# Substitutions in a minibinder against RYK

Our target is the tyrosine-protein kinase transforming protein RYK from Geodia barretti.

Target sequence: MPFMSNGCVLEFVKHHKDELLCINATAPQVISAKKTLLNICHQISKGMEYLAMQKFVHRDLAARNCMIDRNGEIKVADFGLTEDMYGTNYFRRRKSVTGSEEKVPLRWMAAESIEKDIYTEATDVWSFGVTVWEIFTCGRIPYTGIPAMGLLKELQRGQRLERPDNEACLDEV

Starting minibinder: NIERFIRMMNEFQREIRRIMKRRDDDDSGGRRRSIFRLVRRFFERAMRMVSDDDNDDIAIPYFRMFIRRVIRLLRRQ

Predicted starting complex, target first:
Amino acid sequence: MPFMSNGCVLEFVKHHKDELLCINATAPQVISAKKTLLNICHQISKGMEYLAMQKFVHRDLAARNCMIDRNGEIKVADFGLTEDMYGTNYFRRRKSVTGSEEKVPLRWMAAESIEKDIYTEATDVWSFGVTVWEIFTCGRIPYTGIPAMGLLKELQRGQRLERPDNEACLDEV
Amino acid sequence: NIERFIRMMNEFQREIRRIMKRRDDDDSGGRRRSIFRLVRRFFERAMRMVSDDDNDDIAIPYFRMFIRRVIRLLRRQ
Repeated sequence: MPFMSNGCVLEFVKHHKDELLCINATAPQVISAKKTLLNICHQISKGMEYLAMQKFVHRDLAARNCMIDRNGEIKVADFGLTEDMYGTNYFRRRKSVTGSEEKVPLRWMAAESIEKDIYTEATDVWSFGVTVWEIFTCGRIPYTGIPAMGLLKELQRGQRLERPDNEACLDEV
Repeated sequence: NIERFIRMMNEFQREIRRIMKRRDDDDSGGRRRSIFRLVRRFFERAMRMVSDDDNDDIAIPYFRMFIRRVIRLLRRQ
């Protein structure tokens, strides 16, 4: 039985996008939407704090891997439990030492993970920042305007995710 | 007004710097060993600000900038 993608944070914010982006919203509805988005981020940060206290580095933190249980509480999954239906979440690369092929969540990775295969709590914090951006954009793809082959260079040049008010994800100016 | 979000960001940055200094000094082993503990506390404060009279509607841009700043500070170690 495949896992249920409808139970993850990514699917939740995509499904409730009009409400959460406050389209035609009253002031109380704007406040409610901000509370919802902040609460999601807060619960994910609690799960990540727990993992970090256990000295685990997740390596694949993304909205797709944050699950909503039957009580509405959010848990960070250990592995990518969702399908990559469009082939955009993971990039294939070959490890030079073993020659084995692996799939990596390139657009969520810190530059040192891409370049040097280094994973620490700090690289999980980077991925958390991308996850927060996903949540507040209700499921947009990070760095959409940058092809996978150029992403490391752009991150080293200081490329940042754009504000959630829907500007294109390119260098500013 | 956004001044309170800016002050919260500045206070959080000072806490991060204290934690990084303590890691170097190894002077106490306090409860600030995890970066995600600081991130969690930031979101607790942000949620309270939305619930209080200080309804500043631009928290998202400042939070994004704050996360990038935390990542930059940690990468300098």

Every structure and binding outcome here comes from computation, and none from measurement.

## p.Arg40Leu + p.Ala46Thr + p.Asp56Asn

We begin with binder Arg40, which lies against target Ser45 and Lys46 and forms a salt bridge with Glu49. Binder Ala46 touches target Leu38, and Asp56 makes a backbone hydrogen bond with target Lys34.

Computed binding goes down. No reliable pose emerges, though leucine's inability to pair with Glu49 may contribute. The starting design remains the incumbent, our best so far.

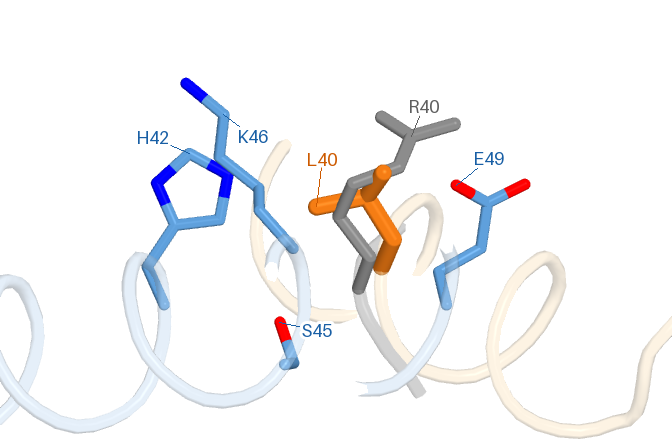
Here is p.Arg40Leu near target Lys46 and Glu49, with the old side chain gray, the new orange and target residues blue. The close-ups each come from a single predicted structure, whose polar contacts are dashed; a bond that most other predictions lack is treated as absent in the text.

## p.Val39Gly + p.Arg40Lys + p.Phe63Ile

Alongside that same arginine, binder Val39 rests on target Phe128, and Phe63 on target Val132.

Predicted affinity falls sharply, and the model cannot place the binder with confidence. Glycine removes a side chain and may loosen the helix, but we cannot separate the substitutions.

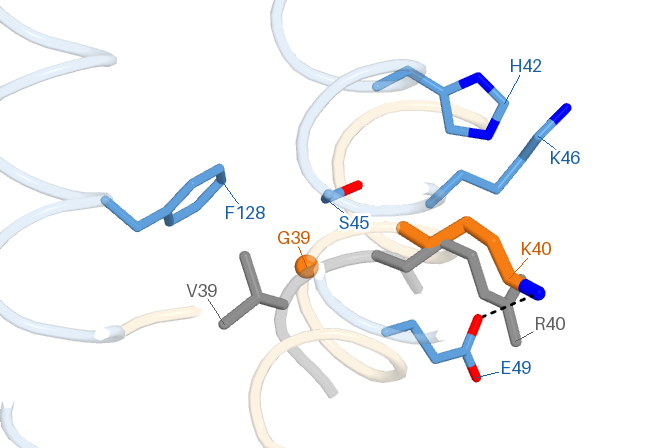
We see p.Arg40Lys and p.Val39Gly with target Glu49 and Phe128.

## p.Phe36Val + p.Arg64Trp + p.Val70Ile

Binder Phe36 nestles among target Met48, Glu49, Glu121, Asp124, Val125 and Phe128. Binder Arg64 hydrogen-bonds to the target's Leu161 backbone, and Val70 grazes target Val125.

This design is predicted to weaken binding greatly, and its placement is uncertain. Valine plausibly cannot fill the space the ring occupies.

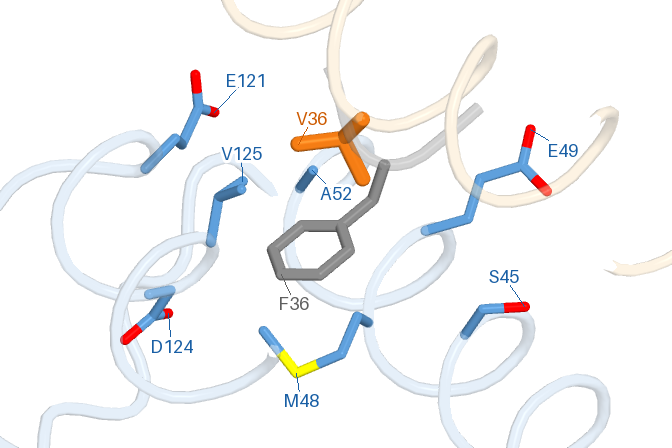
This is p.Phe36Val among target Met48, Glu121 and Val125.

## p.Pro61Gly + p.Arg68Glu + p.Arg75Lys

Binder Pro61 brushes target Arg163, Arg68 sits by the like-charged target Arg160, and Arg75 lies on target Trp126 while pairing with Glu112.

Computed binding hardly changes, so we keep the incumbent. In a shifted pose, binder Glu68 pairs with target Arg163, Lys75 only skims target Arg160, and Gly61 has no lasting contact. One salt bridge may offset the loss of another.

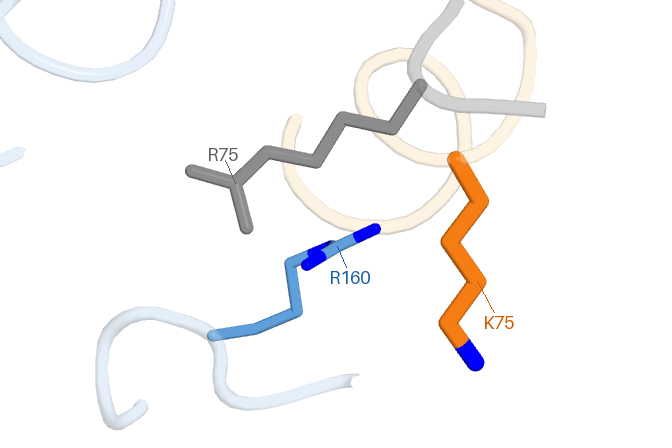
With the old binder overlaid on the new pose, p.Arg75Lys appears beside target Arg160.

## p.Arg37Glu + p.Ser51Gln + p.Ile67Val

Here binder Arg37 touches target Glu49, Ser51 grazes target Lys35, and Ile67 meets target Phe128.

Predicted affinity holds level, and the incumbent stays. As the pose shifts, binder Gln51 settles on target Lys35, perhaps compensating for Val67 losing contact and Glu37 facing the target's like-charged Glu49.

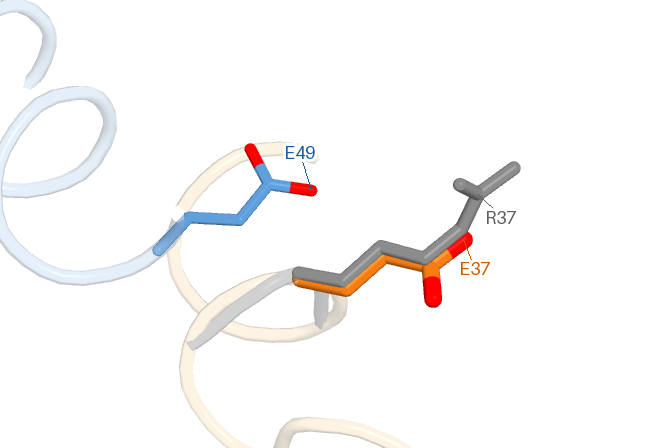
The view shows p.Arg37Glu next to target Glu49.

## p.Phe36Tyr + p.Arg40Met + p.Leu74Arg

We return to the binder's enclosed Phe36 and salt-bridging Arg40, and add Leu74, which touches target Ala122.

Down goes computed binding, by a wide margin, with no dependable pose. An awkwardly placed hydroxyl, a missing salt bridge or a charge replacing leucine could each be responsible.

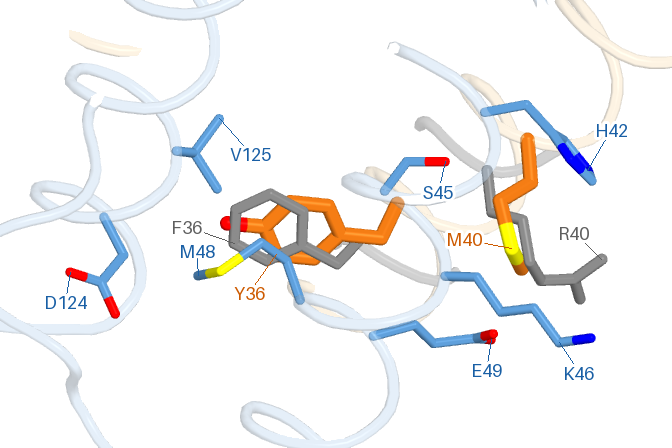
Both p.Phe36Tyr and p.Arg40Met appear near target Met48 and Glu49.

## p.Val50Leu + p.Pro61Asp + p.Arg75Glu

Binder Val50 lies against target Lys34 and Lys35. Binder Pro61 brushes target Arg163, while Arg75 engages target Glu112 and Trp126.

Predicted affinity rises substantially, and we carry all three substitutions into a new incumbent. The pose shifts: binder Glu75 lies on target Trp126 and Leu161, hydrogen-bonds to Tyr143, and makes a backbone hydrogen bond with Arg160. Binder Leu50 contacts target Lys35 and Leu38, and Asp56 and Ile60 reach target Ile31. Binder Asp61 has no steady partner, though removing proline may steady its helix. The credit belongs to the set.

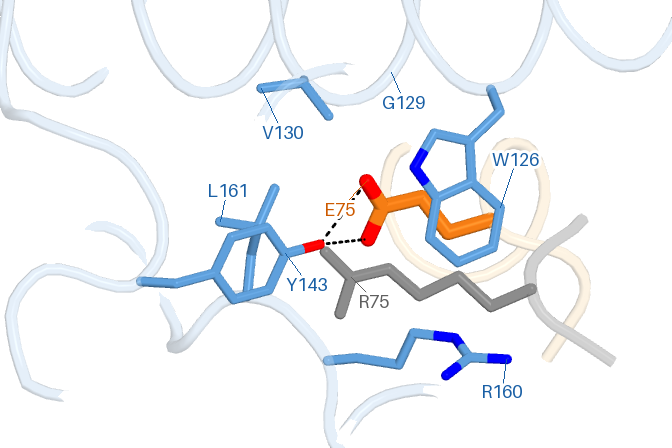
We see p.Arg75Glu with target Trp126, Tyr143 and Arg160, the old binder overlaid on the new pose.

## p.Met47Ile + p.Ser51Thr + p.Ile60Leu

In this incumbent, binder Met47 covers target Leu38, Asn39 and His42, Ser51 skims target Lys35, and Ile60 touches target Ala27 and Ile31.

These conservative substitutions are predicted to diminish binding markedly. Binder Ile47 and Thr51 keep the same partners, while Leu60 trades target Ala27 for Lys34. Such small contact changes do not explain the loss.

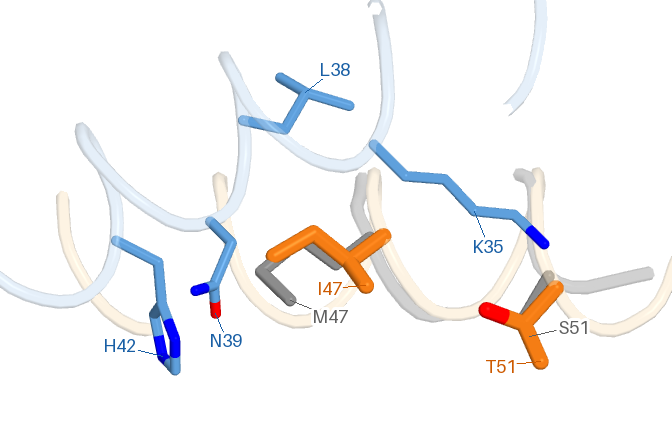
Shown are p.Met47Ile and p.Ser51Thr along target Lys35, Leu38 and His42.

## p.Ile35Trp + p.Phe36Asp + p.Arg76Phe

Binder Ile35, beside the enclosed Phe36, contacts target Glu121, Ala122 and Val125. Binder Arg76 pairs with target Glu112, hydrogen-bonds to the Ala122 backbone and lies on Trp126.

Computed binding goes down steeply, leaving no trustworthy pose. Aspartate seems poorly suited to a site lined by the target's acidic Glu49, Glu121 and Asp124, although the other substitutions may matter too.

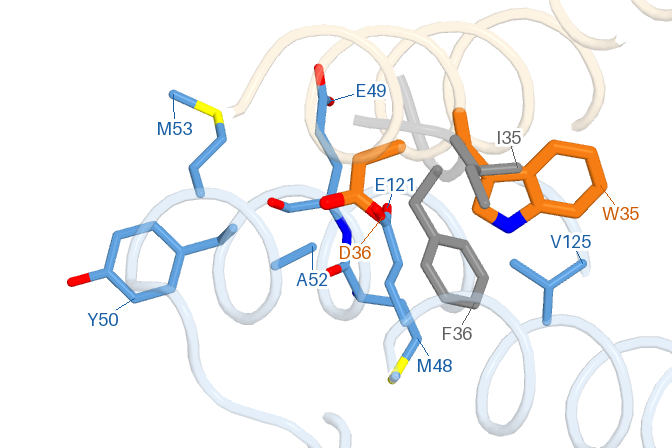
With the variant overlaid on the earlier pose, p.Phe36Asp and p.Ile35Trp appear near target Glu49, Glu121 and Val125.

## p.Ile35Gln + p.Ala59Val + p.Arg76Ile

Binder Ile35 and Arg76 start with those same contacts, and Ala59 lightly touches target Val30, Ile31 and Lys34.

The result is a large fall in predicted affinity. The pose moves, binder Gln35 loses target Val125, and neither Val59 nor Ile76 holds a contact. Giving up both hydrophobic packing and a salt bridge probably hurts.

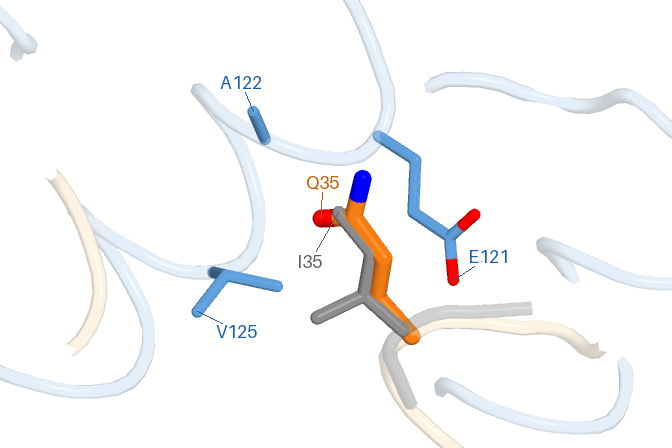
Here p.Ile35Gln sits by target Glu121, Ala122 and Val125.

## p.Arg40Lys + p.Phe63Met + p.Glu75Asp

Binder Arg40 now touches target His42 too. Binder Phe63 rests against target Lys34, Leu38 and Phe136, and Glu75 hydrogen-bonds to target Tyr143.

Together these are predicted to weaken binding considerably. Binder Lys40 keeps the salt bridge but loses target His42, Met63 merely grazes target Leu38, and Asp75 loses target Tyr143 and Leu161. Keeping the charge may not suffice when reach and shape change.

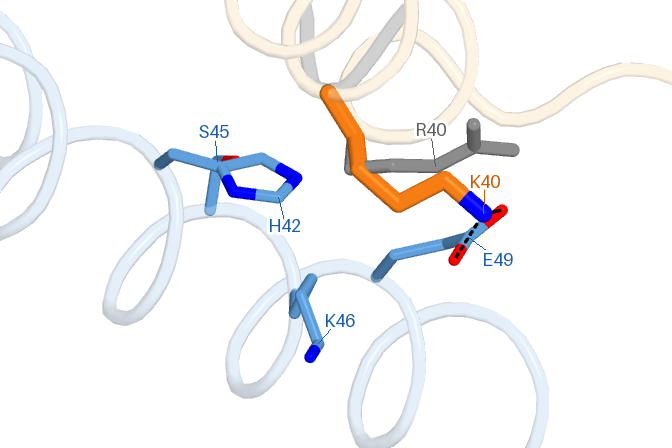
This view places p.Arg40Lys against target His42, Lys46 and Glu49.

## p.Ser51Thr + p.Ile60Leu + p.Phe63Ile

Again, binder Ser51 skims target Lys35, Ile60 meets target Ala27 and Ile31, and Phe63 meets target Lys34, Leu38 and Phe136.

Computed binding goes far down. Binder Thr51 still skims its partner, but the pose shifts, moving Leu60 to target Lys34 and Phe136 and leaving Ile63 with target Leu38. Both designs combining Thr51 and Leu60 fare badly, which casts suspicion on that pair.

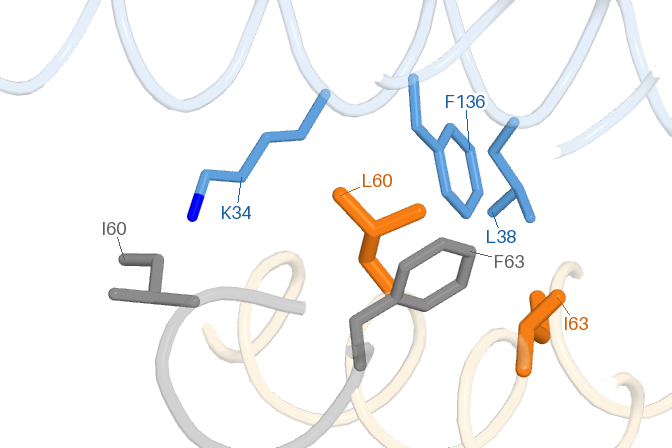
We see p.Ile60Leu and p.Phe63Ile near target Lys34, Leu38 and Phe136, the old binder overlaid on the new pose.

## p.Leu50Asn + p.Asp56Phe + p.Arg64Lys

Binder Leu50 contacts target Lys35 and Leu38, Asp56 touches target Ile31, and Arg64 now lies by target Cys169 and pairs with Glu167.

Predicted affinity falls a long way. Binder Phe56 spreads across target Ile31, Lys34 and Lys35, but Asn50 scarcely touches and Lys64 disengages. The bulky ring may displace binder Ile60, which leaves target Ala27 and Ile31.

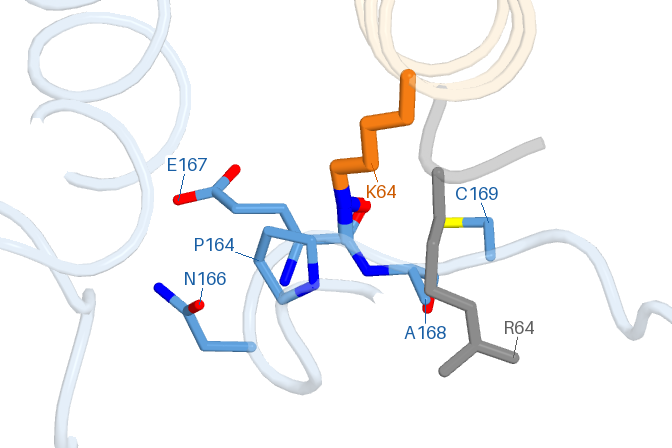
The old binder is overlaid on the new pose to show p.Arg64Lys near target Glu167 and Cys169.

## p.Arg33Glu + p.Val39Ile + p.Glu75Ile

Binder Arg33, in a loop, has no steady partner. Binder Val39 touches target Phe128, and Glu75 engages target Trp126, Tyr143, Arg160 and Leu161.

Computed binding stays about where it was, as does the incumbent. Binder Glu33 brushes target Glu121, and Ile39 adds target Val125. Binder Ile75 loses target Tyr143 but keeps the rest and gains Gly129, suggesting that packing can substitute for that hydrogen bond.

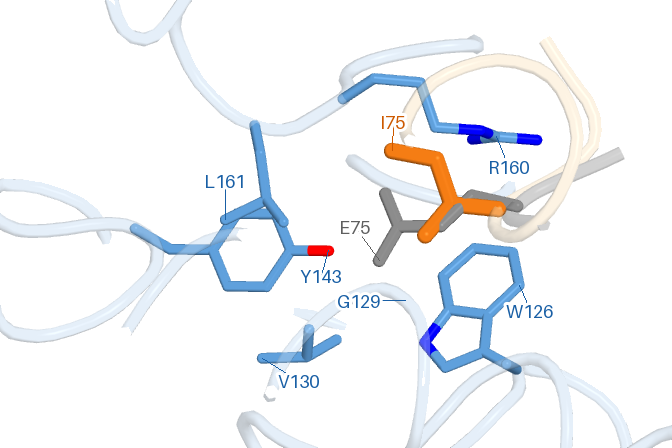
Here is p.Glu75Ile among target Trp126, Gly129, Tyr143 and Leu161.

## p.Asp57Glu + p.Phe63Ile + p.Arg64Asp

Binder Asp57 lacks a steady contact, Phe63 rests on target Lys34, Leu38 and Phe136, and Arg64 pairs with target Glu167.

This combination is predicted to boost binding and becomes the incumbent. Binder Asp64 forms a salt bridge with target Lys34, Ile63 meets target Ile31, Lys34 and Phe136, and Glu57 stays free. Binder Phe66 picks up target Leu38, which Leu50 releases. The new charge pair may help, and Ile63, seen earlier in losing designs, seems to depend on its company.

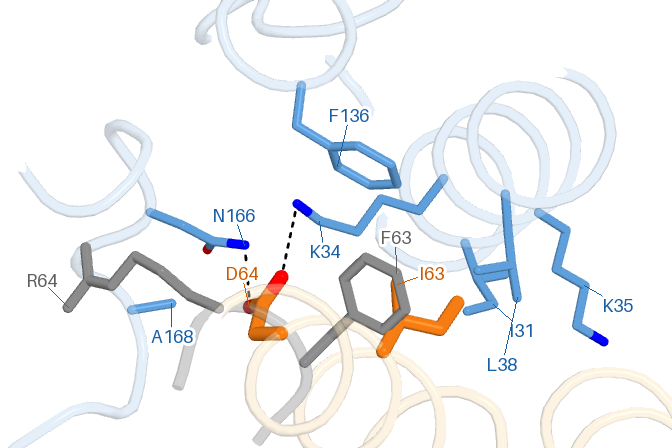
We see p.Arg64Asp and p.Phe63Ile with target Ile31, Lys34 and Phe136.

## The design with p.Val50Leu + p.Asp57Glu + p.Pro61Asp + p.Phe63Ile + p.Arg64Asp + p.Arg75Glu

This is our best design, with a confidently modelled interface and predicted affinity far above the start.

Final sequence: NIERFIRMMNEFQREIRRIMKRRDDDDSGGRRRSIFRLVRRFFERAMRMLSDDDNDEIAIDYIDMFIRRVIRLLERQ

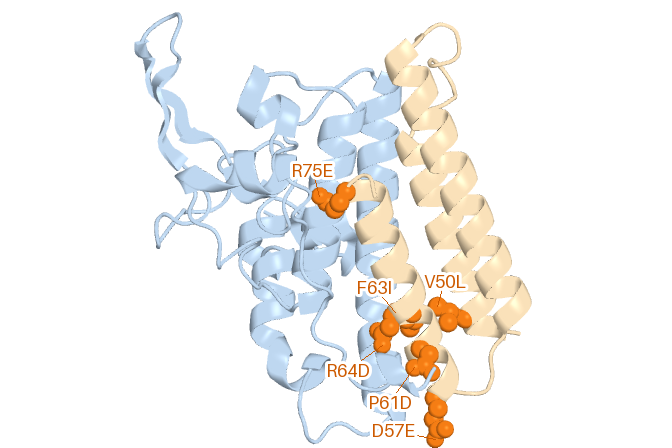
The whole complex shows the target in pale blue, the binder in pale orange and the changed side chains as orange spheres.

So what do the predictions favor? On the binder's second helix, they favor hydrophobic Ile35, Phe36, Val39, Phe43 and Met47 along the target's helices, with Arg40 pairing with target Glu49. On the third, Ile60 and Ile63 cover target Ile31, Ile67 and Ile71 cover target Val132, and acidic Asp64 meets target Lys34. Binder position 75 suits glutamate or isoleucine against target Trp126, and Arg76 supplies a positive charge for target Glu112.

The predictions argue against replacing binder Ile35, Phe36, Arg40 or Arg76, and against combining Thr51 with Leu60. Since substitutions always came in groups, these are leads rather than verdicts on single residues.